# Mutating an antibody Fv against SdhE

The target was the FAD assembly factor SdhE from Kangiella.

Target sequence: MTDEQLKKLHWASRRGMLELDVVLIPYLEEEACQFDDAKSAEYATFLEQDDPDLYAWIMGYETPKPEFEGFVIAIKEFINKKIK

Starting Fv, with heavy (HC) and light (LC) chains each numbered sequentially: VH: QVQLVQSGAEVKKPGASVKVSCKASGYTFLAYELSWVRQAPGQGIEWMGWIIPFFGSANYAQKVQGRVTMTTDRSTSTAYMDLRSLRSDDTAVYYCARLHYVFEVDINGPRNLPVWGQGTTVTVSS VL: DVVMTQSPLSLPVTLGQPASISCRSSQSLLLKYGYDPLNWFQQRPGQSPRRLIYKASNRDSGVPDRFSGSGSGTDFTLKISRVEAEDVGFYYCMQHSPFSVTFGGGTKVEIK

Computed backbone of the complex, before any changes:
Amino acid sequence: MTDEQLKKLHWASRRGMLELDVVLIPYLEEEACQFDDAKSAEYATFLEQDDPDLYAWIMGYETPKPEFEGFVIAIKEFINKKIK
Amino acid sequence: QVQLVQSGAEVKKPGASVKVSCKASGYTFLAYELSWVRQAPGQGIEWMGWIIPFFGSANYAQKVQGRVTMTTDRSTSTAYMDLRSLRSDDTAVYYCARLHYVFEVDINGPRNLPVWGQGTTVTVSS
Amino acid sequence: DVVMTQSPLSLPVTLGQPASISCRSSQSLLLKYGYDPLNWFQQRPGQSPRRLIYKASNRDSGVPDRFSGSGSGTDFTLKISRVEAEDVGFYYCMQHSPFSVTFGGGTKVEIK
Repeated sequence: MTDEQLKKLHWASRRGMLELDVVLIPYLEEEACQFDDAKSAEYATFLEQDDPDLYAWIMGYETPKPEFEGFVIAIKEFINKKIK
Repeated sequence: QVQLVQSGAEVKKPGASVKVSCKASGYTFLAYELSWVRQAPGQGIEWMGWIIPFFGSANYAQKVQGRVTMTTDRSTSTAYMDLRSLRSDDTAVYYCARLHYVFEVDINGPRNLPVWGQGTTVTVSS
Repeated sequence: DVVMTQSPLSLPVTLGQPASISCRSSQSLLLKYGYDPLNWFQQRPGQSPRRLIYKASNRDSGVPDRFSGSGSGTDFTLKISRVEAEDVGFYYCMQHSPFSVTFGGGTKVEIK
């Protein structure tokens, strides 16, 4: 992805909600920054979702929309590696 | 073996505070939300709130909002529930409970089996 | 908040006979959360609660197959196909949402 796309994703990853910031910012910095242009655009759409929905999906309280299931699973697996 | 071991019984006067501890072992302490509930004599179970050690953030039930603080100590894998301005109707058995694995990919997996502490009796009397 | 209402509050049963406990939520859990985060717990006298059923109908590991859960949305049922002496105690339904946990009022099961 371009430097400008990455900057937009960084801005979008900062939610002002502690639980989302400590998950989404590291995920971008360590994993999502590697996405190609097509996947980066899909990820940008994922980051446009509302904080309560993102929180409930990532925390396993609600089933994510089908188009975002892959990102939610990947984020959960990323954090599980860090938690050990 | 997964365990939650709570501190011993407490007798308090109205207006005092109580701090109950819950020592976790046998699992990844950061990875689970930890709920606190209570059960007054002869009554059902009332949820008081939870804390998620990974975030250090807590959610409190409306009924106890403002009187309760939930904290953790990661170095000892211990959670604490501090209930202030005690009243006689706070007399109950208090439980910590591990109910949910945060970031669970397989919600039906064995990591989501609940574990309860043994309970801590708090008696508030004049 | 979602309110969970159980009935009956007291359930005297004969050994070997079926038992049924009802739990109703004030809002559809399915519509609110996209699935039914409805659990059933057993609390034997002097013990901590033990989960029997999660997601309305899934039996936990080690739970006898005489326990079953059914229902969706607002109406949920726990059934014991043949009550045994060890089934005496309190039973609670519980919903676990992203921001709260709510228990039903409980049902006392006792042998008559």

All structures and outcomes here were predicted by computer, and none was measured in an assay.

## Trial 1: HC F54Y/Y101Q and LC Y35N

HC Phe54, in CDR-H2, packed against target Ile79 and Ile83, while HC Tyr101, in CDR-H3, hydrogen-bonded to target Asn80. LC Tyr35, in CDR-L1, lay against target Tyr61 and Glu62.

The substitutions enhanced predicted affinity and were carried forward. HC Tyr54 kept both isoleucine contacts and added target Val22, whereas HC Gln101 only grazed the target and LC Asn35 made no lasting contact. Broader hydrophobic packing may have helped, though no single mutation could be credited.

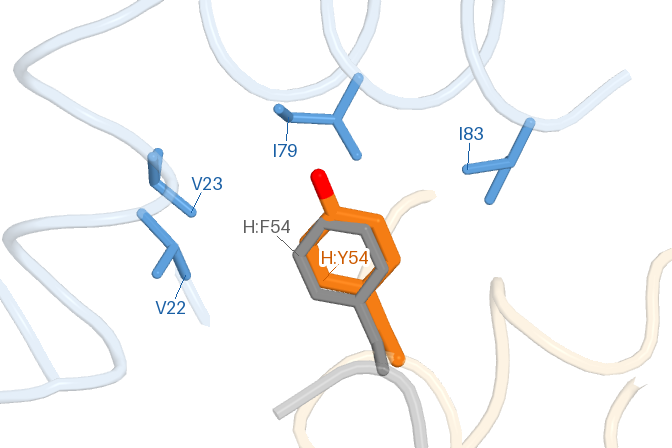
HC F54Y near target Val22, Val23, Ile79 and Ile83, with the old side chain gray, the new one orange and target residues blue. Dashes in these pictures mark polar contacts in a single prediction; the text goes by what most predictions agree on, which may be fewer bonds.

## Trial 2: HC E33L/F103W and LC Y33S

HC Glu33, in CDR-H1, hydrogen-bonded to target Tyr61. HC Phe103 rested on target Val23 and Ile79, and LC Tyr33 on target Thr63 and Lys65.

In this variant, predicted recognition was far poorer than in the best design so far. No reliable complex emerged, leaving the cause open, although tryptophan may have fitted the hydrophobic site poorly.

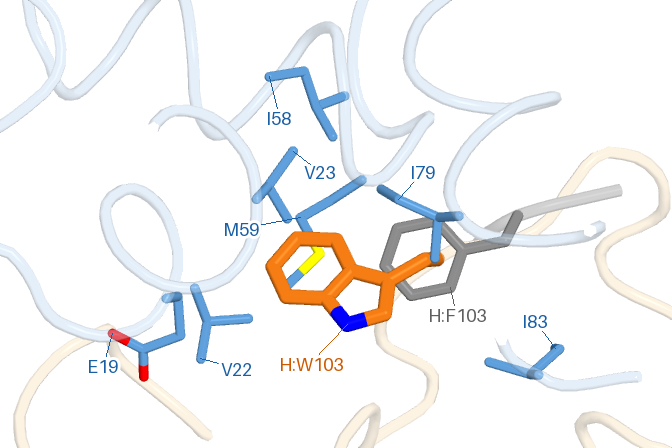
HC F103W among target Val23, Ile58, Met59, Ile79 and Ile83.

## Trial 3: HC A31F/F55G/E104P

Here three HC positions were examined. Ala31 skimmed target Asn80 and Ile83, Phe55 covered target Glu19, Val22, Val23 and Met59, and Glu104 hydrogen-bonded to target Asn80.

Predicted binding was greatly diminished, and the Fv could not be placed with confidence. Glycine offers no packing surface to replace a ring, and proline restricts a loop's backbone, so either could have contributed.

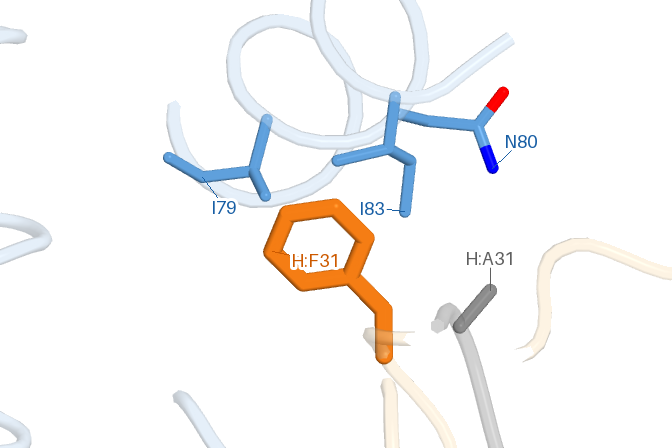
HC A31F near target Ile79, Asn80 and Ile83, with the variant laid onto the earlier pose.

## Trial 4: HC H100N and LC Y33H/P98F

HC His100 hydrogen-bonded to the backbone of target Met59 and lay against Gly60 and Tyr61. LC Tyr33 touched target Thr63 and Lys65, and LC Pro98, in CDR-L3, touched target Tyr61.

The substitutions sharply reduced predicted affinity. LC Phe98 additionally reached target Tyr55, but HC Asn100 and LC His33 made only faint contact. The extra aromatic packing apparently could not offset a looser grip on the target loop.

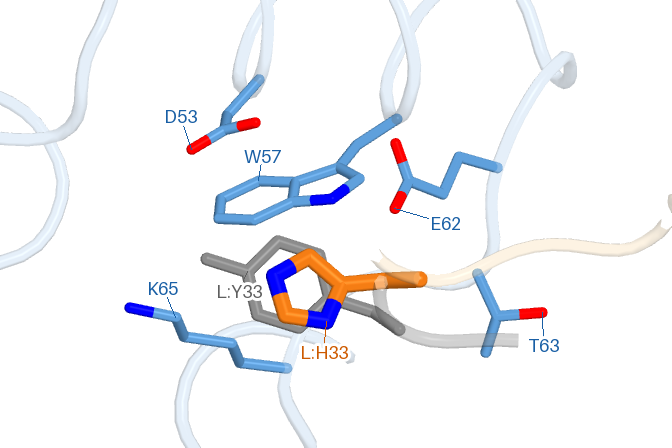
LC Y33H beside target Asp53, Trp57, Glu62, Thr63 and Lys65.

## Trial 5: HC F55N and LC L31S/K32R

HC Phe55 covered the patch around target Val22 and Met59. LC Leu31 leaned on target Glu62, and LC Lys32 formed a salt bridge with target Asp53.

Predicted recognition was much poorer than in the best design so far, with no dependable pose. Arginine preserved the charge, but a small polar asparagine was plausibly a poor match for the largely hydrophobic patch.

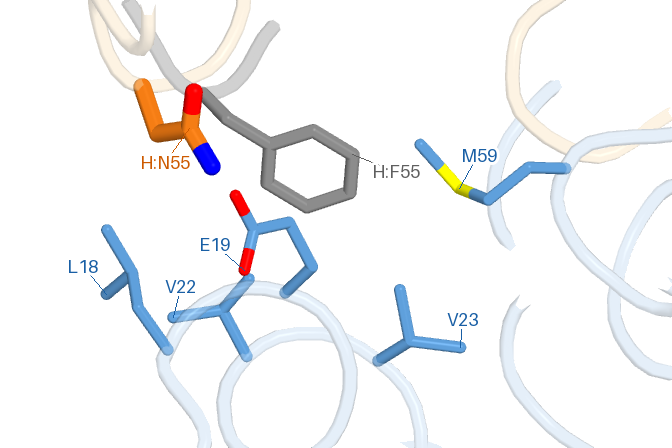
HC F55N near target Glu19, Val22, Val23 and Met59, with the variant laid onto the earlier pose.

## Trial 6: HC H100K/G109S

Two CDR-H3 positions were examined. HC His100 hydrogen-bonded to the backbone of target Met59, while HC Gly109 had no regular partner on the target.

Predicted binding was enhanced, and this became the best design so far. HC Lys100 bonded to the backbones of both target Met59 and Gly60 and packed against Tyr61. A long, flexible side chain tipped with a positive charge suits exposed carbonyls, which may explain the gain. HC Ser109 stayed out of contact but could have acted through loop shape.

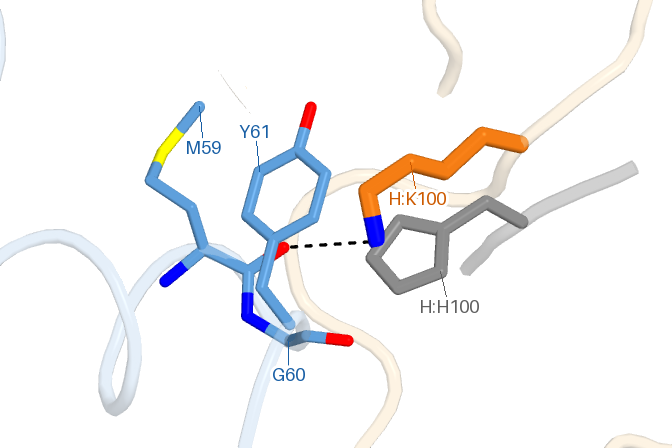
HC H100K beside target Met59, Gly60 and Tyr61.

## Trial 7: HC Y54F and LC G34P

HC Tyr54 packed against target Val22, Ile79 and Ile83. The backbone of LC Gly34 hydrogen-bonded to target Glu62.

The substitutions reduced predicted affinity. HC Phe54 retained the same partners, but LC Pro34 lost the hydrogen bond, and LC Leu31 and Lys32 lost some packing. Proline lacks a backbone NH, making disruption of CDR-L1 the likelier cause.

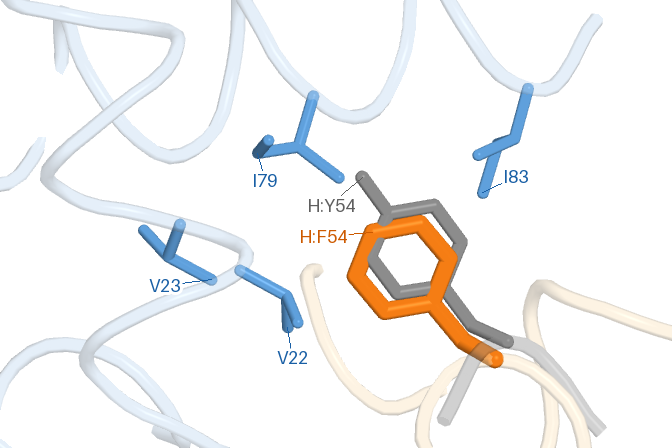
HC Y54F near target Val22, Val23, Ile79 and Ile83.

## Trial 8: HC Y54D/F103W

HC Tyr54 and Phe103 shared target Ile79. The tyrosine also touched target Val22 and Ile83, and the phenylalanine touched target Val23 and Ile58.

This variant was predicted to recognize the target far less well than the best design so far, and its placement was uncertain. A charge against hydrophobic side chains and a bulkier ring nearby were both plausible liabilities.

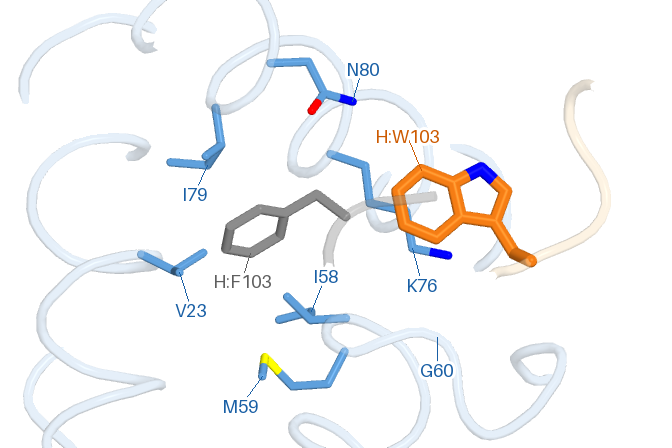
HC F103W near target Val23, Ile58, Met59, Ile79 and Asn80, with the variant laid onto the earlier pose.

## Trial 9: HC F103H and LC Y33H/N35S

HC Phe103 occupied its hydrophobic site. LC Tyr33 by now hydrogen-bonded to target Asp53 and packed against Trp57, Glu62 and Lys65, while LC Asn35 bonded to target Tyr61 and Glu62.

Modelled binding was greatly diminished, and no trustworthy pose was found. Histidine is smaller and more polar than either aromatic residue it replaced, so packing may have suffered on both chains.

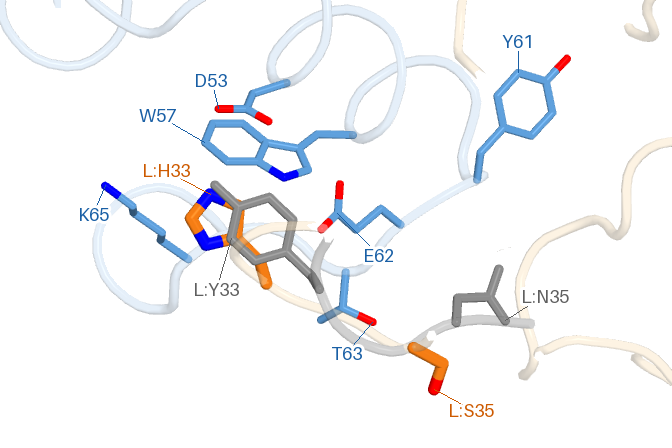
LC Y33H/N35S near target Asp53, Trp57, Tyr61, Glu62 and Lys65.

## Trial 10: HC F103Q/I107W

HC Phe103 packed against target Val23, Ile58 and Ile79, with its backbone bonded to target Asn80. HC Ile107 rested on target Gly60 and Glu62.

The substitutions strongly reduced predicted affinity. HC Gln103 made only a backbone hydrogen bond with target Gly60, and HC Trp107 found no stable contact. This suggested that CDR-H3 had shifted once it lacked a hydrophobic anchor.

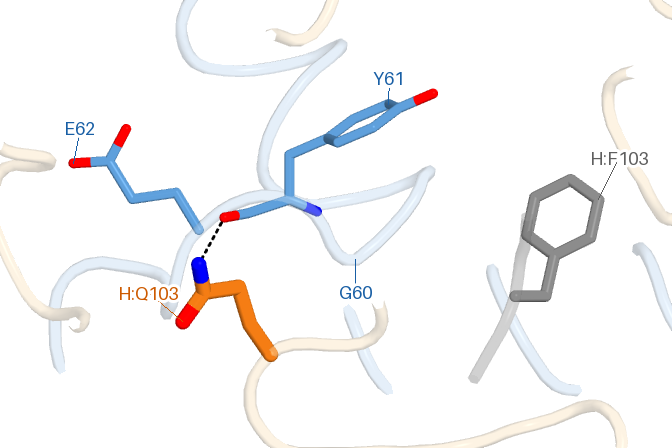
HC F103Q near target Gly60, Tyr61 and Glu62, with the old binder laid onto the new pose.

## Trial 11: HC S57L/K100V

HC Ser57, in CDR-H2, brushed target Leu18 and Glu19. HC Lys100 bonded to the backbones of target Met59 and Gly60.

Predicted recognition fell far below that of the best design so far. HC Leu57 packed against both target residues that serine had brushed, but HC Val100 lost contact. Valine's side chain cannot donate hydrogen bonds, a loss that probably outweighed the new packing.

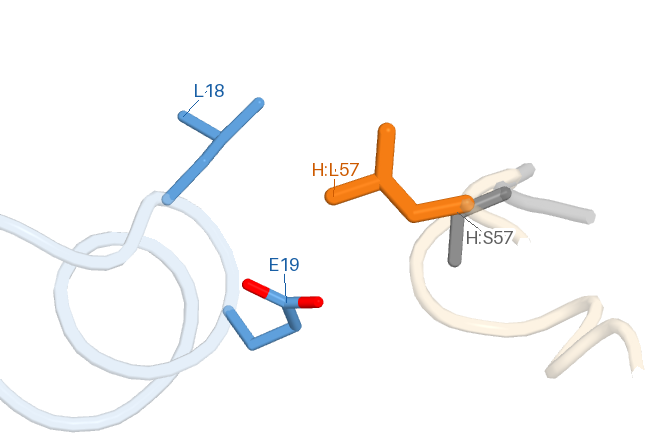
HC S57L beside target Leu18 and Glu19.

## Trial 12: HC S57P and LC P98T

Here one proline was added and another removed. HC Ser57 lightly touched target Leu18 and Glu19, and LC Pro98 sat against target Tyr61.

Predicted binding was much diminished, with no convincing complex. These modest contacts did not explain so large a drop, although either mutation could have reshaped its loop.

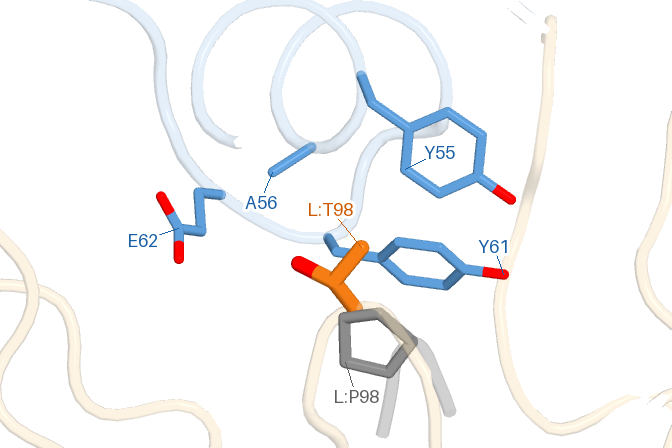
LC P98T near target Tyr55, Ala56, Tyr61 and Glu62.

## Trial 13: LC L31G/D36N/F99N

LC Leu31 packed against target Tyr61 and Glu62. LC Asp36 and Phe99 had no consistent target contacts.

The substitutions enhanced predicted affinity and were kept. LC Gly31 only grazed target Glu62, and neither asparagine engaged the target. Elsewhere, HC Thr28 gained target Lys84 and HC Phe103 gained target Ile83, while HC Lys100 lost its bond to target Gly60. The contacts gave no clear explanation, though removing a negative charge may have helped near an acidic surface.

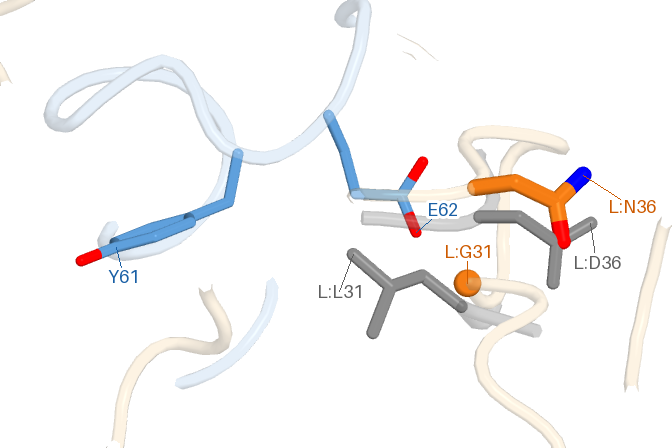
LC L31G/D36N near target Tyr61 and Glu62.

## Trial 14: HC F55L/F103L and LC Y33I

HC Phe55 touched target Glu19, Val22 and Met59, and HC Phe103 touched target Val23, Ile58, Met59, Ile79 and Ile83. LC Tyr33 spanned target Asp53, Trp57, Glu62 and Lys65.

In this variant, predicted recognition was far poorer than in the best design so far, and the pose was unreliable. All three replacements were hydrophobic, suggesting that ring size and shape mattered at one or more sites.

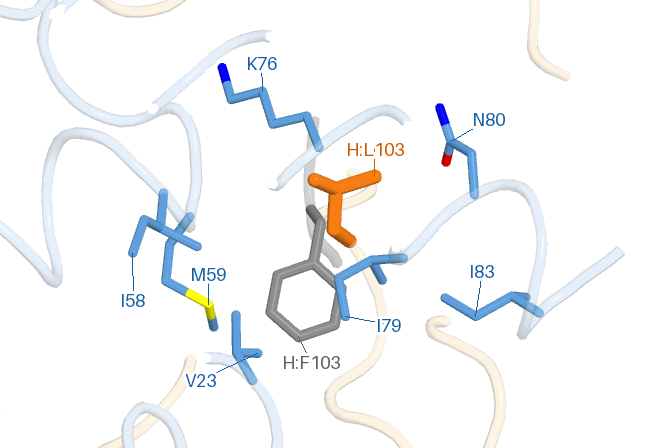
HC F103L among target Val23, Ile58, Met59, Ile79 and Ile83.

## Trial 15: LC K32R/S97P

LC Lys32 paired with target Asp53, and its backbone bonded to target Glu62. LC Ser97, in CDR-L3, was in slight contact with target Tyr61.

Predicted binding was greatly diminished. Both new residues kept their predecessors' contacts, yet LC Asn35 traded its bonds to target Tyr61 and Glu62 for one to Thr63. Either mutation may have nudged CDR-L1 out of alignment.

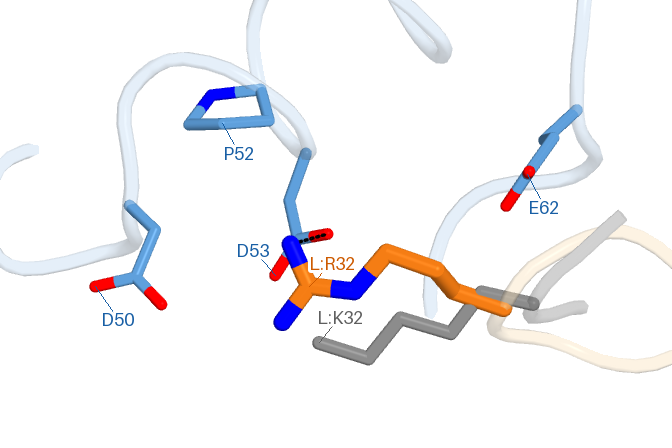
LC K32R near target Asp50, Pro52, Asp53 and Glu62.

## Trial 16: HC E33T/V102S and LC Y33S

HC Glu33 skimmed target Tyr61, HC Val102 packed against target Met59, and LC Tyr33 stretched from target Asp53 to Lys65.

The substitutions greatly reduced predicted affinity. HC Thr33 lost contact and HC Ser102 retained little. LC Ser33 hydrogen-bonded to target Glu62 and Thr63 but no longer reached Asp53, Trp57 or Lys65. The new polar bonds apparently did not make up for the lost packing.

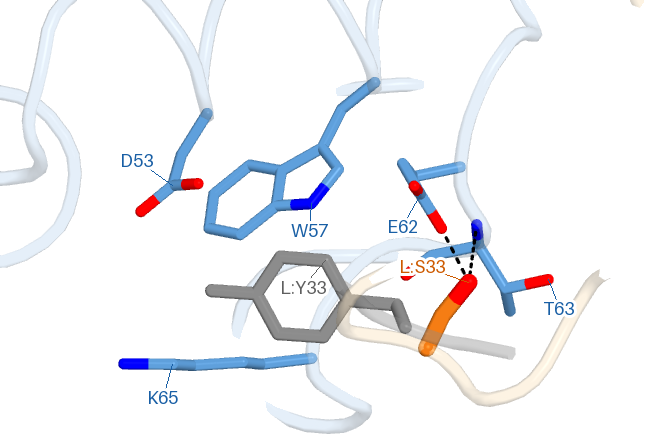
LC Y33S near target Asp53, Trp57, Glu62, Thr63 and Lys65.

## Trial 17: HC W50D/F55L and LC Y33F

HC Trp50, in CDR-H2, grazed target Tyr61, and HC Phe55 covered target Glu19, Val22 and Met59. LC Tyr33 hydrogen-bonded to target Asp53 alongside its ring contacts.

Predicted recognition was much poorer than in the best design so far. HC Asp50 made no lasting contact, HC Leu55 missed target Val22, and LC Phe33 kept its packing but lacked the hydroxyl to bond with target Asp53. Each loss could have contributed.

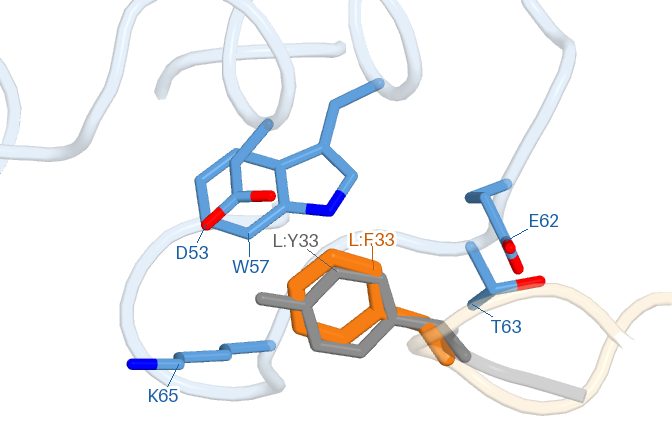
LC Y33F near target Asp53, Trp57, Glu62, Thr63 and Lys65.

## The final design

The best design overall came from trial 13 and carried HC F54Y/H100K/Y101Q/G109S and LC L31G/Y35N/D36N/F99N. It was predicted to bind far better than the starting Fv, with a confidently modelled interface.

Final sequence: VH: QVQLVQSGAEVKKPGASVKVSCKASGYTFLAYELSWVRQAPGQGIEWMGWIIPYFGSANYAQKVQGRVTMTTDRSTSTAYMDLRSLRSDDTAVYYCARLKQVFEVDINSPRNLPVWGQGTTVTVSS VL: DVVMTQSPLSLPVTLGQPASISCRSSQSLLGKYGNNPLNWFQQRPGQSPRRLIYKASNRDSGVPDRFSGSGSGTDFTLKISRVEAEDVGFYYCMQHSPNSVTFGGGTKVEIK

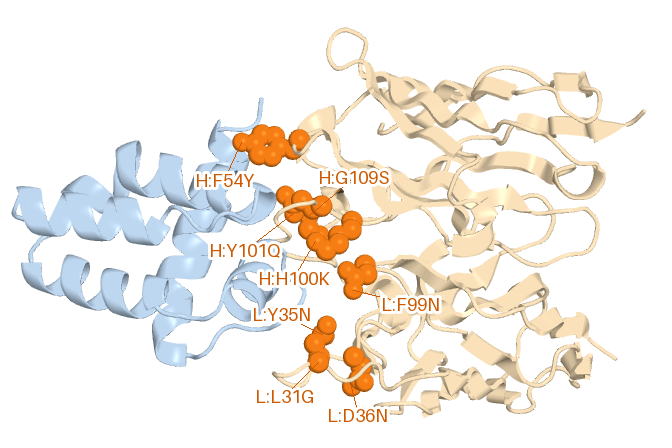
The final complex, with the target pale blue, the binder pale orange and side chains that differ from the start as orange spheres.

## What this target wants from a binder

Because mutations were always tested in groups, these preferences are inferences. On the hydrophobic surface formed by target Val22, Val23, Ile58, Met59, Ile79 and Ile83, the predictions favored aromatic rings: phenylalanine at HC 55 and 103, and tyrosine at HC 54, where phenylalanine made similar contacts. HC Val102 added packing on target Met59.

Around the target's Gly60 to Lys65 loop, they favored a long hydrogen-bond donor at HC 100, with lysine the best tried, and LC Pro98 against target Tyr61. In CDR-L1, they favored LC Lys32 and Tyr33 facing target Asp53, with LC Gly34 and Asn35 preserving the bonding to the loop.

The predictions argued against replacing HC Phe55, HC Phe103 or LC Tyr33, even conservatively, since every variant that did so fared far worse. They also disfavored new prolines in the binding loops, aspartate in place of CDR-H2 aromatics, and gaining a peripheral contact at the expense of a central one.